Biochemist: The target is the surface-adhesin protein E-like domain-containing protein from Pseudomonadota.

Its sequence is: MHKIFYLSVFFFLFPSHVFSEWNVIAENEEAKIFVDPGSIRKVDKGVKSIWALKNFKKDNRKINSRQFKLEFDCENDEFRRMIRVSFSGHFSSGLPIKDYFKPEDWRSIDDDELFKALFQKTCKKIN

The starting nanobody, numbered sequentially along its chain, is: QVQLQESGGGLVQPGGSLRLSCIASGRTEDLYYMGWFRQVPGKERTFVSGILLEGDLTYYVNSVKGRFTISRDRAKNTVYLQMNSLKPEDTAVYYCAAVSDVSDTDYWGQGTQVTVSS

Structure prediction before any mutation:
């Protein structure tokens, strides 16, 4: 059973888990993906869920960040979005301006560059 | 329909602390987000802190990180804002807000005054 998460923290005492638990896990020209490694849960055989924040790099967008709850099928190399909440500000600042709580159909992990990088870390293919 | 009631505001000296509370009542089971905003007279409301209720994920504007902490008590339908190391620039009316996944409108409290003065 894998209960150890990648928490890139020094042994400093921080006042909030928000500062120490959100790590940049993946990046391209448009966005960075931040994860809460403590949010990883086994939800079915070979299926894990995780919370991830996509933070867009430029300010000239209507939506500047999105909070996702994702499921990864580690056996079939697929993902789906369970929850998507869109914010006008970076790092989920401001009120949510658009939301989606209906699970999507499973898709190949090759369809999304940033979520593929997160999948590789979450599923640890040694499991 | 959701009603929000804030409390905990007041007058405090710089470096002091206050704890704001926001109690939600009514149809609270459809709420997915609660947050705190603040407003200085003559200016628009600005984001302070928020919590996404599904995963208890918390967010902060940069100017309050490390000083303010948002939390909630699920049993009481209450969200708190612990405000430490208060500065004069934190003086504002603080509003609780909530968002529902089934309503087209956002919910707001009446506001509570926070004054940080020497």
């Amino acid at each position: 059973m894998h209960k150890i998460f990648y928490l890139s923290v020094f042994f400093f005492l921080f006042p909030s888990h928000v500062f120490s638990e959100w790590n940049v896990i993946a990046e391209n020209e448009e966005a960075k993906i931040f994860v809460d490694p403590g949010s990883i849960r086994k939800v079915d055989k070979g299926v894990k869920s995780i919370w991830a924040l996509k933070n867009f790099k430029k300010d000239n967008r209507k939506i500047n960040s999105r909070q996702f709850k994702l499921e990864f099928d580690c056996e079939n190399d697929e993902f789906r979005r369970m929850i998507r909440v869109s914010f006008s500000g970076h790092f989920s600042s401001g009120l949510p301006i658009k939301d989606y709580f209906k699970p999507e159909d499973w898709r190949s992990i090759d369809d999304d560059e940033l979520f593929k990088a997160l999948f590789q870390k979450t599923c640890k293919k040694i499991n | 329909q959701v009603q929000l009631q804030e409390s905990g505001g007041g007058l405090v000296q710089p470096g002091g602390s206050l704890r704001l509370s926001c109690i939600a009542s009514g149809r609270t089971e459809d709420l997915y987000y609660m947050g705190w905003f603040r407003q200085v007279p003559g200016k628009e409301r600005t984001f302070v802190s928020g919590i996404l209720l599904e995963g208890d994920l918390t967010y902060y504007v940069n100017s309050v990180k490390g000083r303010f902490t948002i939390s909630r008590d699920r049993a009481k339908n209450t969200v708190y804002l612990q405000m430490n190391s208060l500065k004069p620039e934190d003086t504002a009316v603080y509003y609780c807000a909530a968002v529902s996944d089934v309503s087209d409108t956002d919910y707001w409290g009446q506001g509570t005054q926070v004054t940080v003065s020497s």

Structural biologist: The structures and the changes in binding are all computed predictions, with no measurement to confirm them.

Biochemist: What do L57R and D106E do to the nanobody?

Structural biologist: Predicted affinity falls. Binder R57 in CDR2 gains a salt bridge to target D36 but loses the leucine's contact with target Q67. In CDR3, E106 touches target L95 as the aspartate does. Binder E54 and D101 lose contact with target W51 and F101, respectively, which may offset the new bridge.

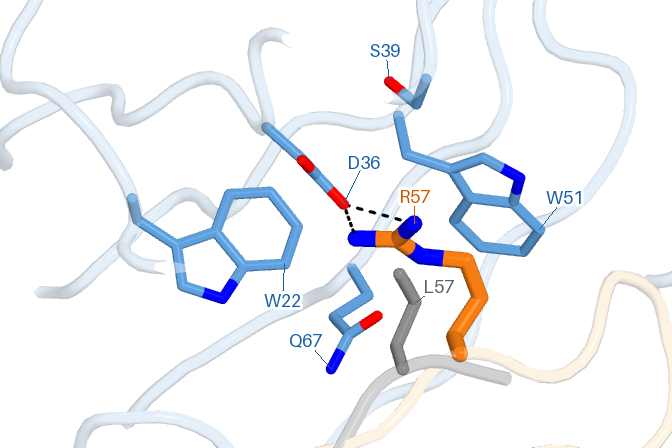
L57R near target W22, D36, W51 and Q67, with the old side chain gray, the new one orange and target residues blue. These views use one predicted model apiece and draw its polar contacts as dashes; only those that persist from model to model count as bonds in the text.

Biochemist: And L52F with Y59F, on the starting design?

Structural biologist: The calculation strongly disfavors this CDR2 mutant. Originally, binder L52 rests against target W51 and V85, while binder Y59 hydrogen-bonds to target Q67. The mutant cannot be placed reliably, so crowding and the missing hydroxyl are only possible causes.

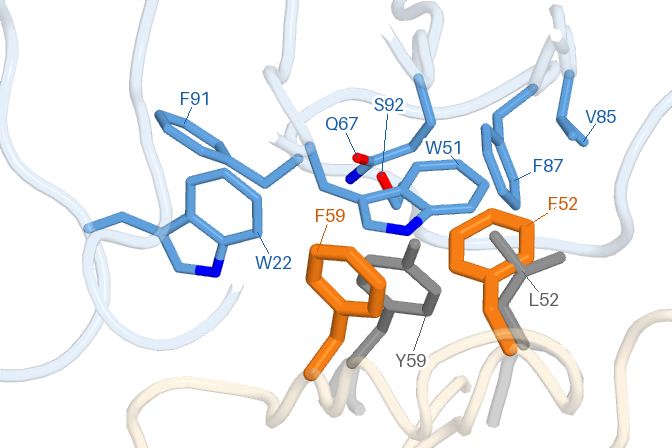
Y59F and L52F with target W51, Q67, V85 and S92.

Biochemist: What about L52N, G55I and Y59L?

Structural biologist: Predicted affinity falls sharply, and no dependable binding mode emerges. The binder swaps a hydrophobic contact for a polar side chain, loses the tyrosine bonded to target Q67, and gains bulk where glycine grazes target W51. Any of these could contribute.

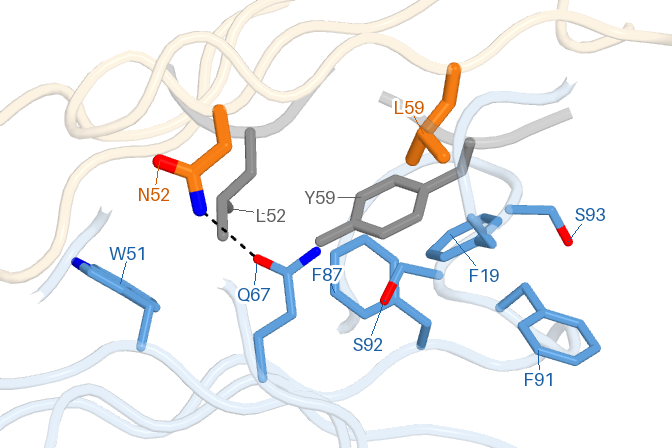
Y59L and L52N with target W51, Q67, F87 and S92.

Biochemist: How do Y33T, G55V and D106L fare?

Structural biologist: They are predicted to be very damaging. Binder Y33 in CDR1 lies against target F87, L95 and P96 and hydrogen-bonds to the G94 backbone. Threonine probably cannot span that patch, though three edits and an uncertain placement leave the cause open.

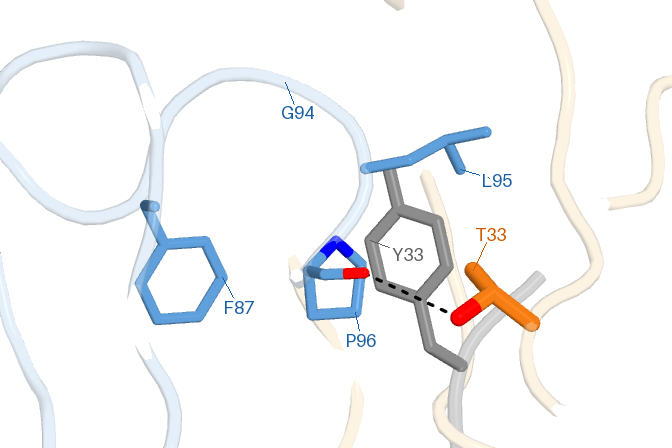
Y33T with target F87, G94, L95 and P96.

Biochemist: What happens with D56N and L57V?

Structural biologist: Predicted affinity decreases. Binder position 56 has no steady contact either way. At 57, leucine reaches target W22, W51 and Q67, but the shorter valine keeps only W51, and binder L52 loses its own contact with that tryptophan. Reach seems to matter here.

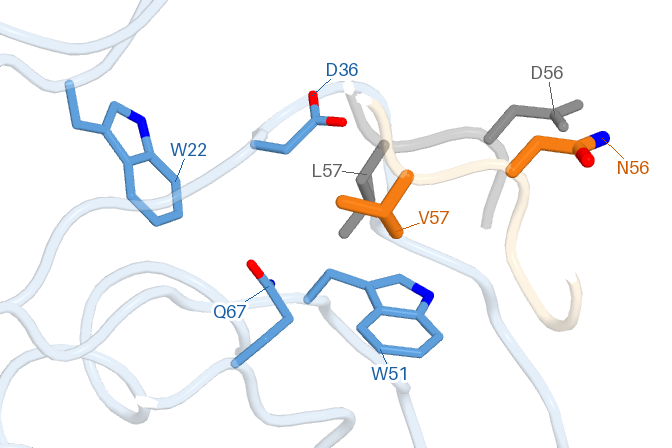
L57V and D56N with target W22, W51 and Q67.

Biochemist: And L52M, L57Y and Y59W together?

Structural biologist: The calculation disfavors them. Binder M52 adds contact with target Q67, while binder Y57 trades target W22 and Q67 for D36 and S39. Binder W59 touches target Q67 without the former hydrogen bond. The nanobody shifts and CDR1 loses some contact with target L95 and P96, perhaps the price of accommodating larger side chains.

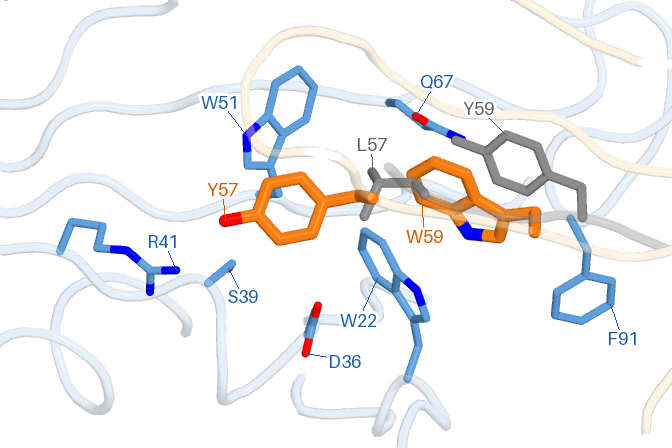
L57Y and Y59W with target D36, S39, W51 and Q67.

Biochemist: What do Y33S and E54F give?

Structural biologist: A large decrease in predicted affinity, with no trustworthy model of the complex. Serine removes the ring that covers target F87, L95 and P96, and phenylalanine cannot reproduce the salt bridge from binder E54, in CDR2, to target K69. Either loss could matter.

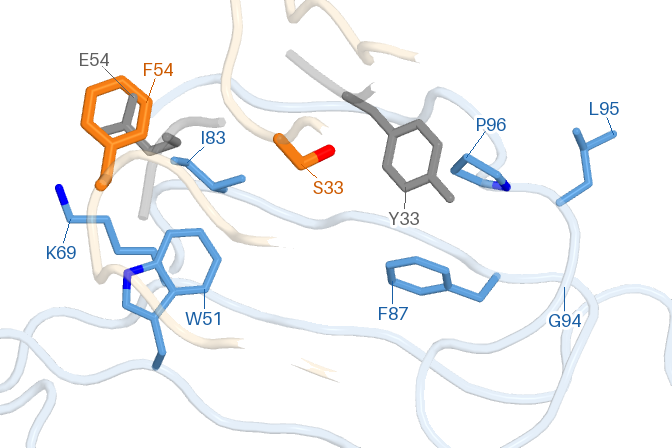
Y33S and E54F with target K69, I83, F87, L95 and P96.

Biochemist: How about Y32F, D56F and D106F?

Structural biologist: This mutant is predicted to be severely damaging. Binder Y32 in CDR1 contacts target V85, P96 and F101 and hydrogen-bonds to D99. The edits remove its hydroxyl and two negative charges, but the new arrangement is too uncertain to interpret. The start remains the best design so far.

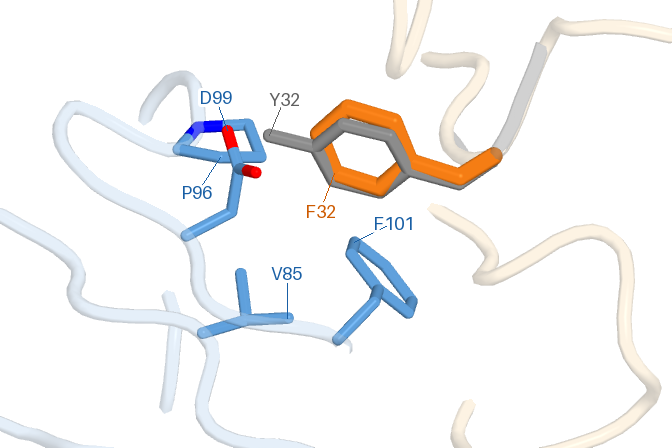
Y32F, overlaid on the earlier design's pose, with target V85, P96, D99 and F101.

Biochemist: What about G55D, L57R and D104W?

Structural biologist: Predicted affinity rises, and all three edits carry forward. Unlike glycine, binder D55 fits against target W51 and I83 and forms a salt bridge with K69. Binder R57 pairs with target D36 and hydrogen-bonds to Q67. In CDR3, W104 reaches target I97 and K98, where aspartate has no steady partner. The nanobody shifts, and its Y59 gains contact with target F87 but loses the hydrogen bond to Q67. Matched charges and added hydrophobic contact plausibly help, although no edit is isolated.

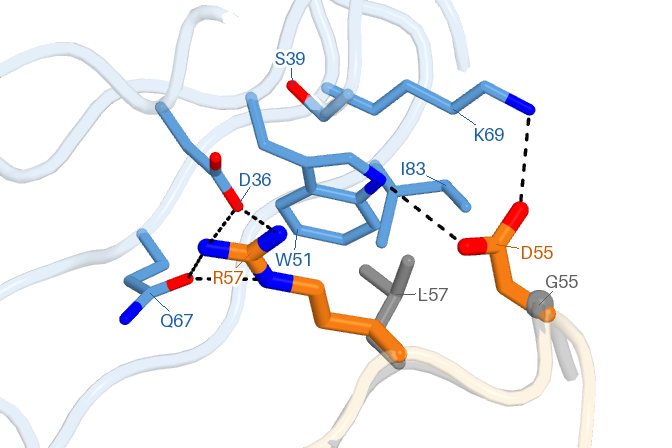
L57R and G55D with target D36, W51, Q67, K69 and I83, the old binder overlaid on the new pose.

Biochemist: On that design, what do E54I and W104L do?

Structural biologist: Predicted affinity falls steeply. Binder position 54 touches target I83 with either side chain, but binder L104 loses target I97 and only brushes K98. The broad tryptophan ring may be needed there, though losing the glutamate's charge could also count.

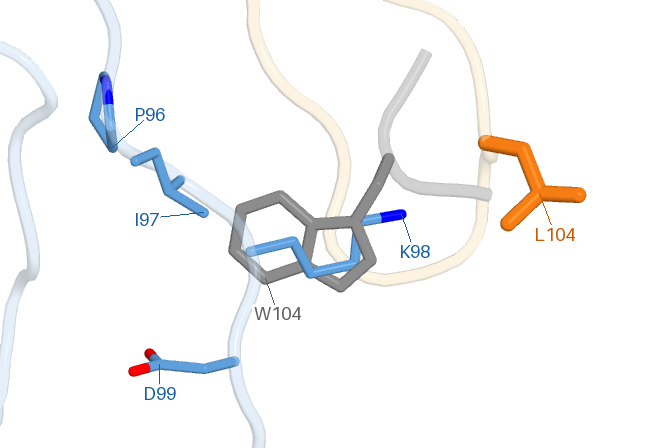
W104L with target P96, I97, K98 and D99.

Biochemist: And S103D with D106E?

Structural biologist: This CDR3 pair is predicted to be advantageous and joins the best design so far. The contacts do not explain why: binder position 103 has no steady partner, and 106 meets target L95 before and after.

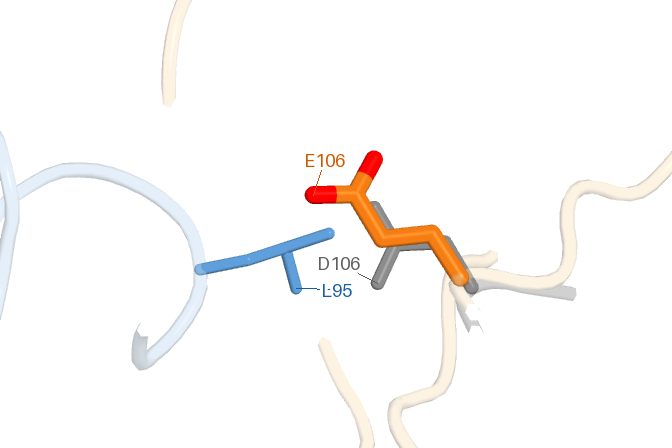
D106E with target L95.

Biochemist: How do Y33S and E106F fare?

Structural biologist: They are heavily disfavored by the calculation. Both original side chains lean on target L95, and the mutant has no reliable placement. Every mutant that shrinks binder Y33 has fared this way, suggesting that its ring matters, although other edits always accompany the change.

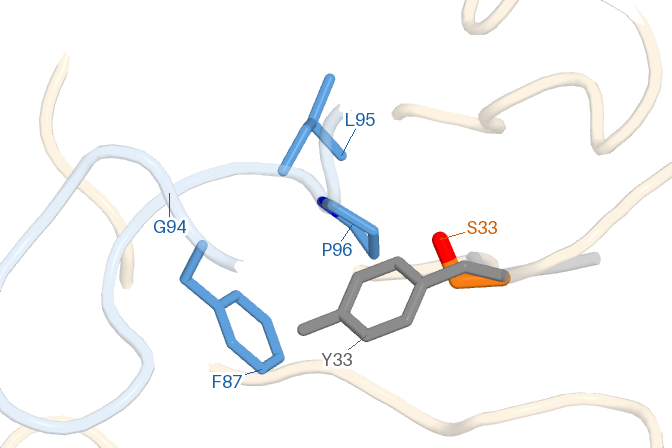
Y33S, overlaid on the earlier design's pose, with target F87, L95 and P96.

Biochemist: What happens with R57K and Y59W?

Structural biologist: Predicted affinity increases, so both are kept. Binder K57 preserves the salt bridge to target D36 and the contact with W51, but gives up the hydrogen bond to Q67. Binder W59 now supplies that bond and adds target W51 to the tyrosine's contacts with Q67, F87 and S92. Y59W also appears in a disfavored mutant, with L52M and L57Y, so its value may depend on its neighbours.

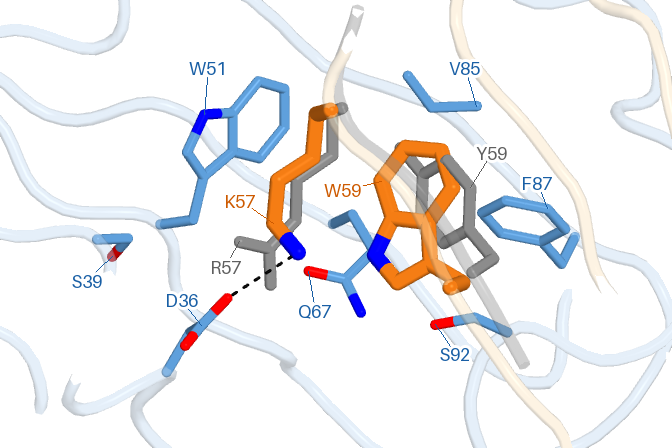
Y59W and R57K with target D36, W51, Q67, F87 and S92.

Biochemist: What about E54V and V99W?

Structural biologist: Predicted affinity decreases greatly. Binder position 54 loses its faint contact with target I83. In CDR3, W99 meets target P96 instead of the valine's partner, L95, while binder Y32 and W104 both lose target P96. The new ring may be displacing useful neighbours.

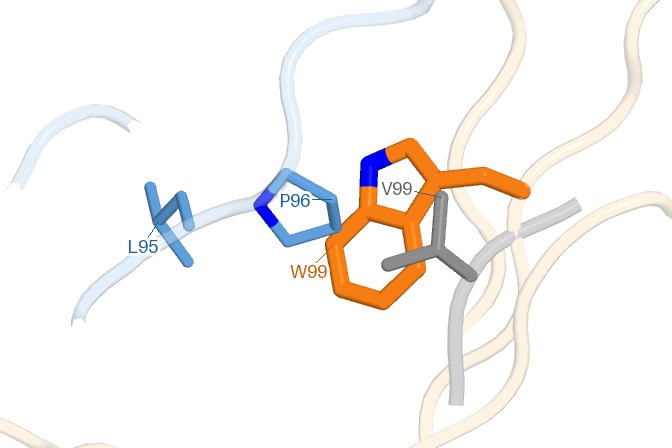
V99W with target L95 and P96.

Biochemist: And Y32W with D55I?

Structural biologist: The pair is predicted to be highly damaging. Binder W32 keeps target V85 and P96 and adds F101. Binder I55 still touches target W51, but loses the hydrogen bond to it, the contact with I83 and the salt bridge to K69. Binder Y33, F47 and L52 also shed contacts, so the cost may be spread across the interface.

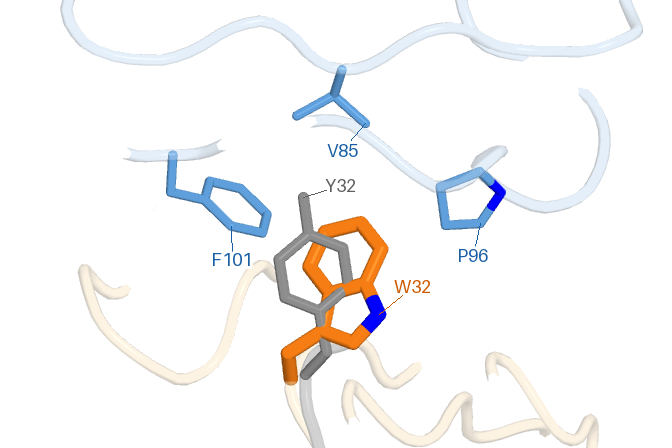
Y32W with target V85, P96 and F101, the old binder overlaid on the new pose.

Biochemist: What do K57N and W104G give?

Structural biologist: The calculation disfavors them. Neutral binder N57 hydrogen-bonds to target Q67 but forfeits the salt bridge to D36. Glycine only skims target K98, where tryptophan covers P96, I97 and K98. The nanobody shifts and finds new hydrogen bonds to target S92 and K98, apparently too little compensation.

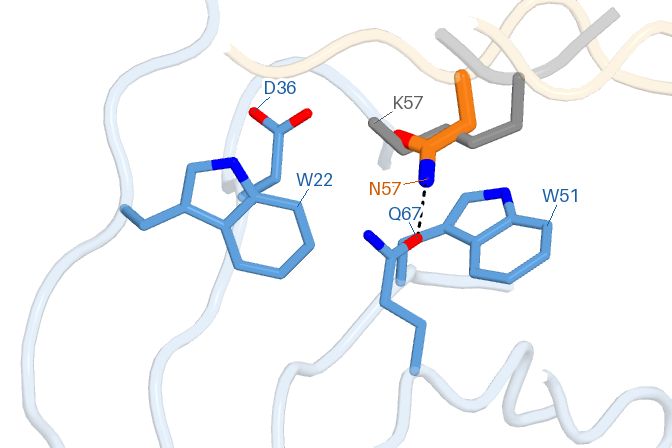
K57N with target W22, D36, W51 and Q67.

Biochemist: How about Y32F and W104N?

Structural biologist: Predicted affinity falls a long way. Binder F32 keeps target P96 but loses V85, and binder N104 has no steady contact. This fits a role for the tryptophan along the target's P96–K98 stretch, though the two edits cannot be separated.

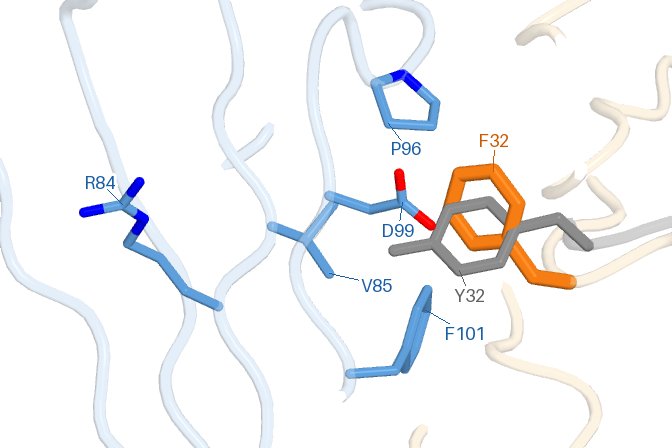
Y32F with target V85, P96, D99 and F101.

Biochemist: And Y32K with D55R?

Structural biologist: This mutant is strongly disfavored by the calculation. Binder K32 loses the tyrosine's hold on target V85 and P96. Binder R55 puts a positive charge beside target K69, probably turning a salt bridge into repulsion, and binder W59 loses its hydrogen bond to target Q67.

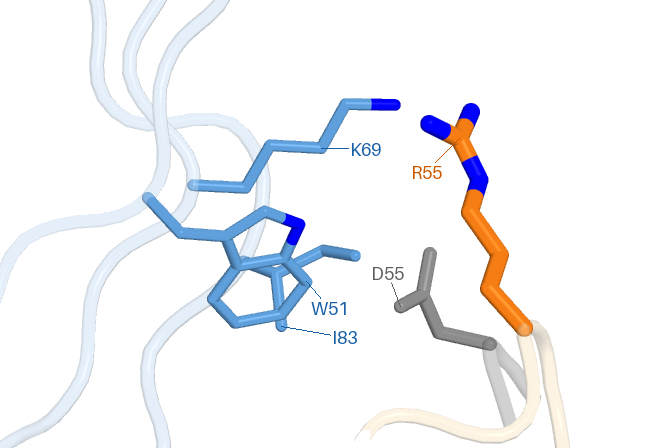
D55R with target W51, K69 and I83.

Biochemist: Which design is best overall?

Structural biologist: The one carrying G55D, L57K, Y59W, S103D, D104W and D106E. Its predicted affinity is far above the starting design's, and its interface is modelled with confidence.

Its sequence is: QVQLQESGGGLVQPGGSLRLSCIASGRTEDLYYMGWFRQVPGKERTFVSGILLEDDKTWYVNSVKGRFTISRDRAKNTVYLQMNSLKPEDTAVYYCAAVSDVDWTEYWGQGTQVTVSS

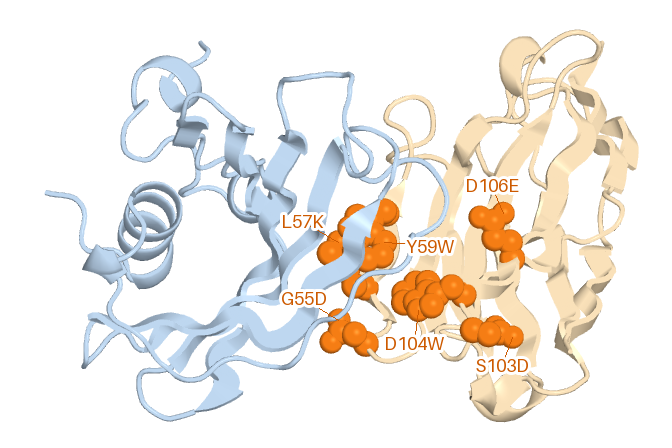
The final complex, with the target pale blue, the binder pale orange and side chains that differ from the start as orange spheres.

Biochemist: So what does this target want from a binder?

Structural biologist: The edits all come in groups, so individual roles are inferred. In CDR2, the predictions favor complementary charges around target W51: an acid at binder 55 for target K69, and a long basic side chain at binder 57 for target D36. Alongside them, they favor leucine at binder 52, against target W51 and V85, and tryptophan at binder 59, spanning target W51, Q67, F87 and S92.

Along the target loop from S93 to K98, they favor mostly aromatic and hydrophobic cover: binder Y32 and Y33 around target P96, binder W104 along target P96 to K98, and the compact binder A97 and V99 against target L95. The nanobody's framework residues F37, F47 and W108 also line this loop, though no edit tests them.

Mutants that shrink binder Y33 or W104, replace Y32, enlarge V99, remove or reverse the charge at 55, or make 54 or 106 hydrophobic are all disfavored, so the predictions argue for avoiding those changes.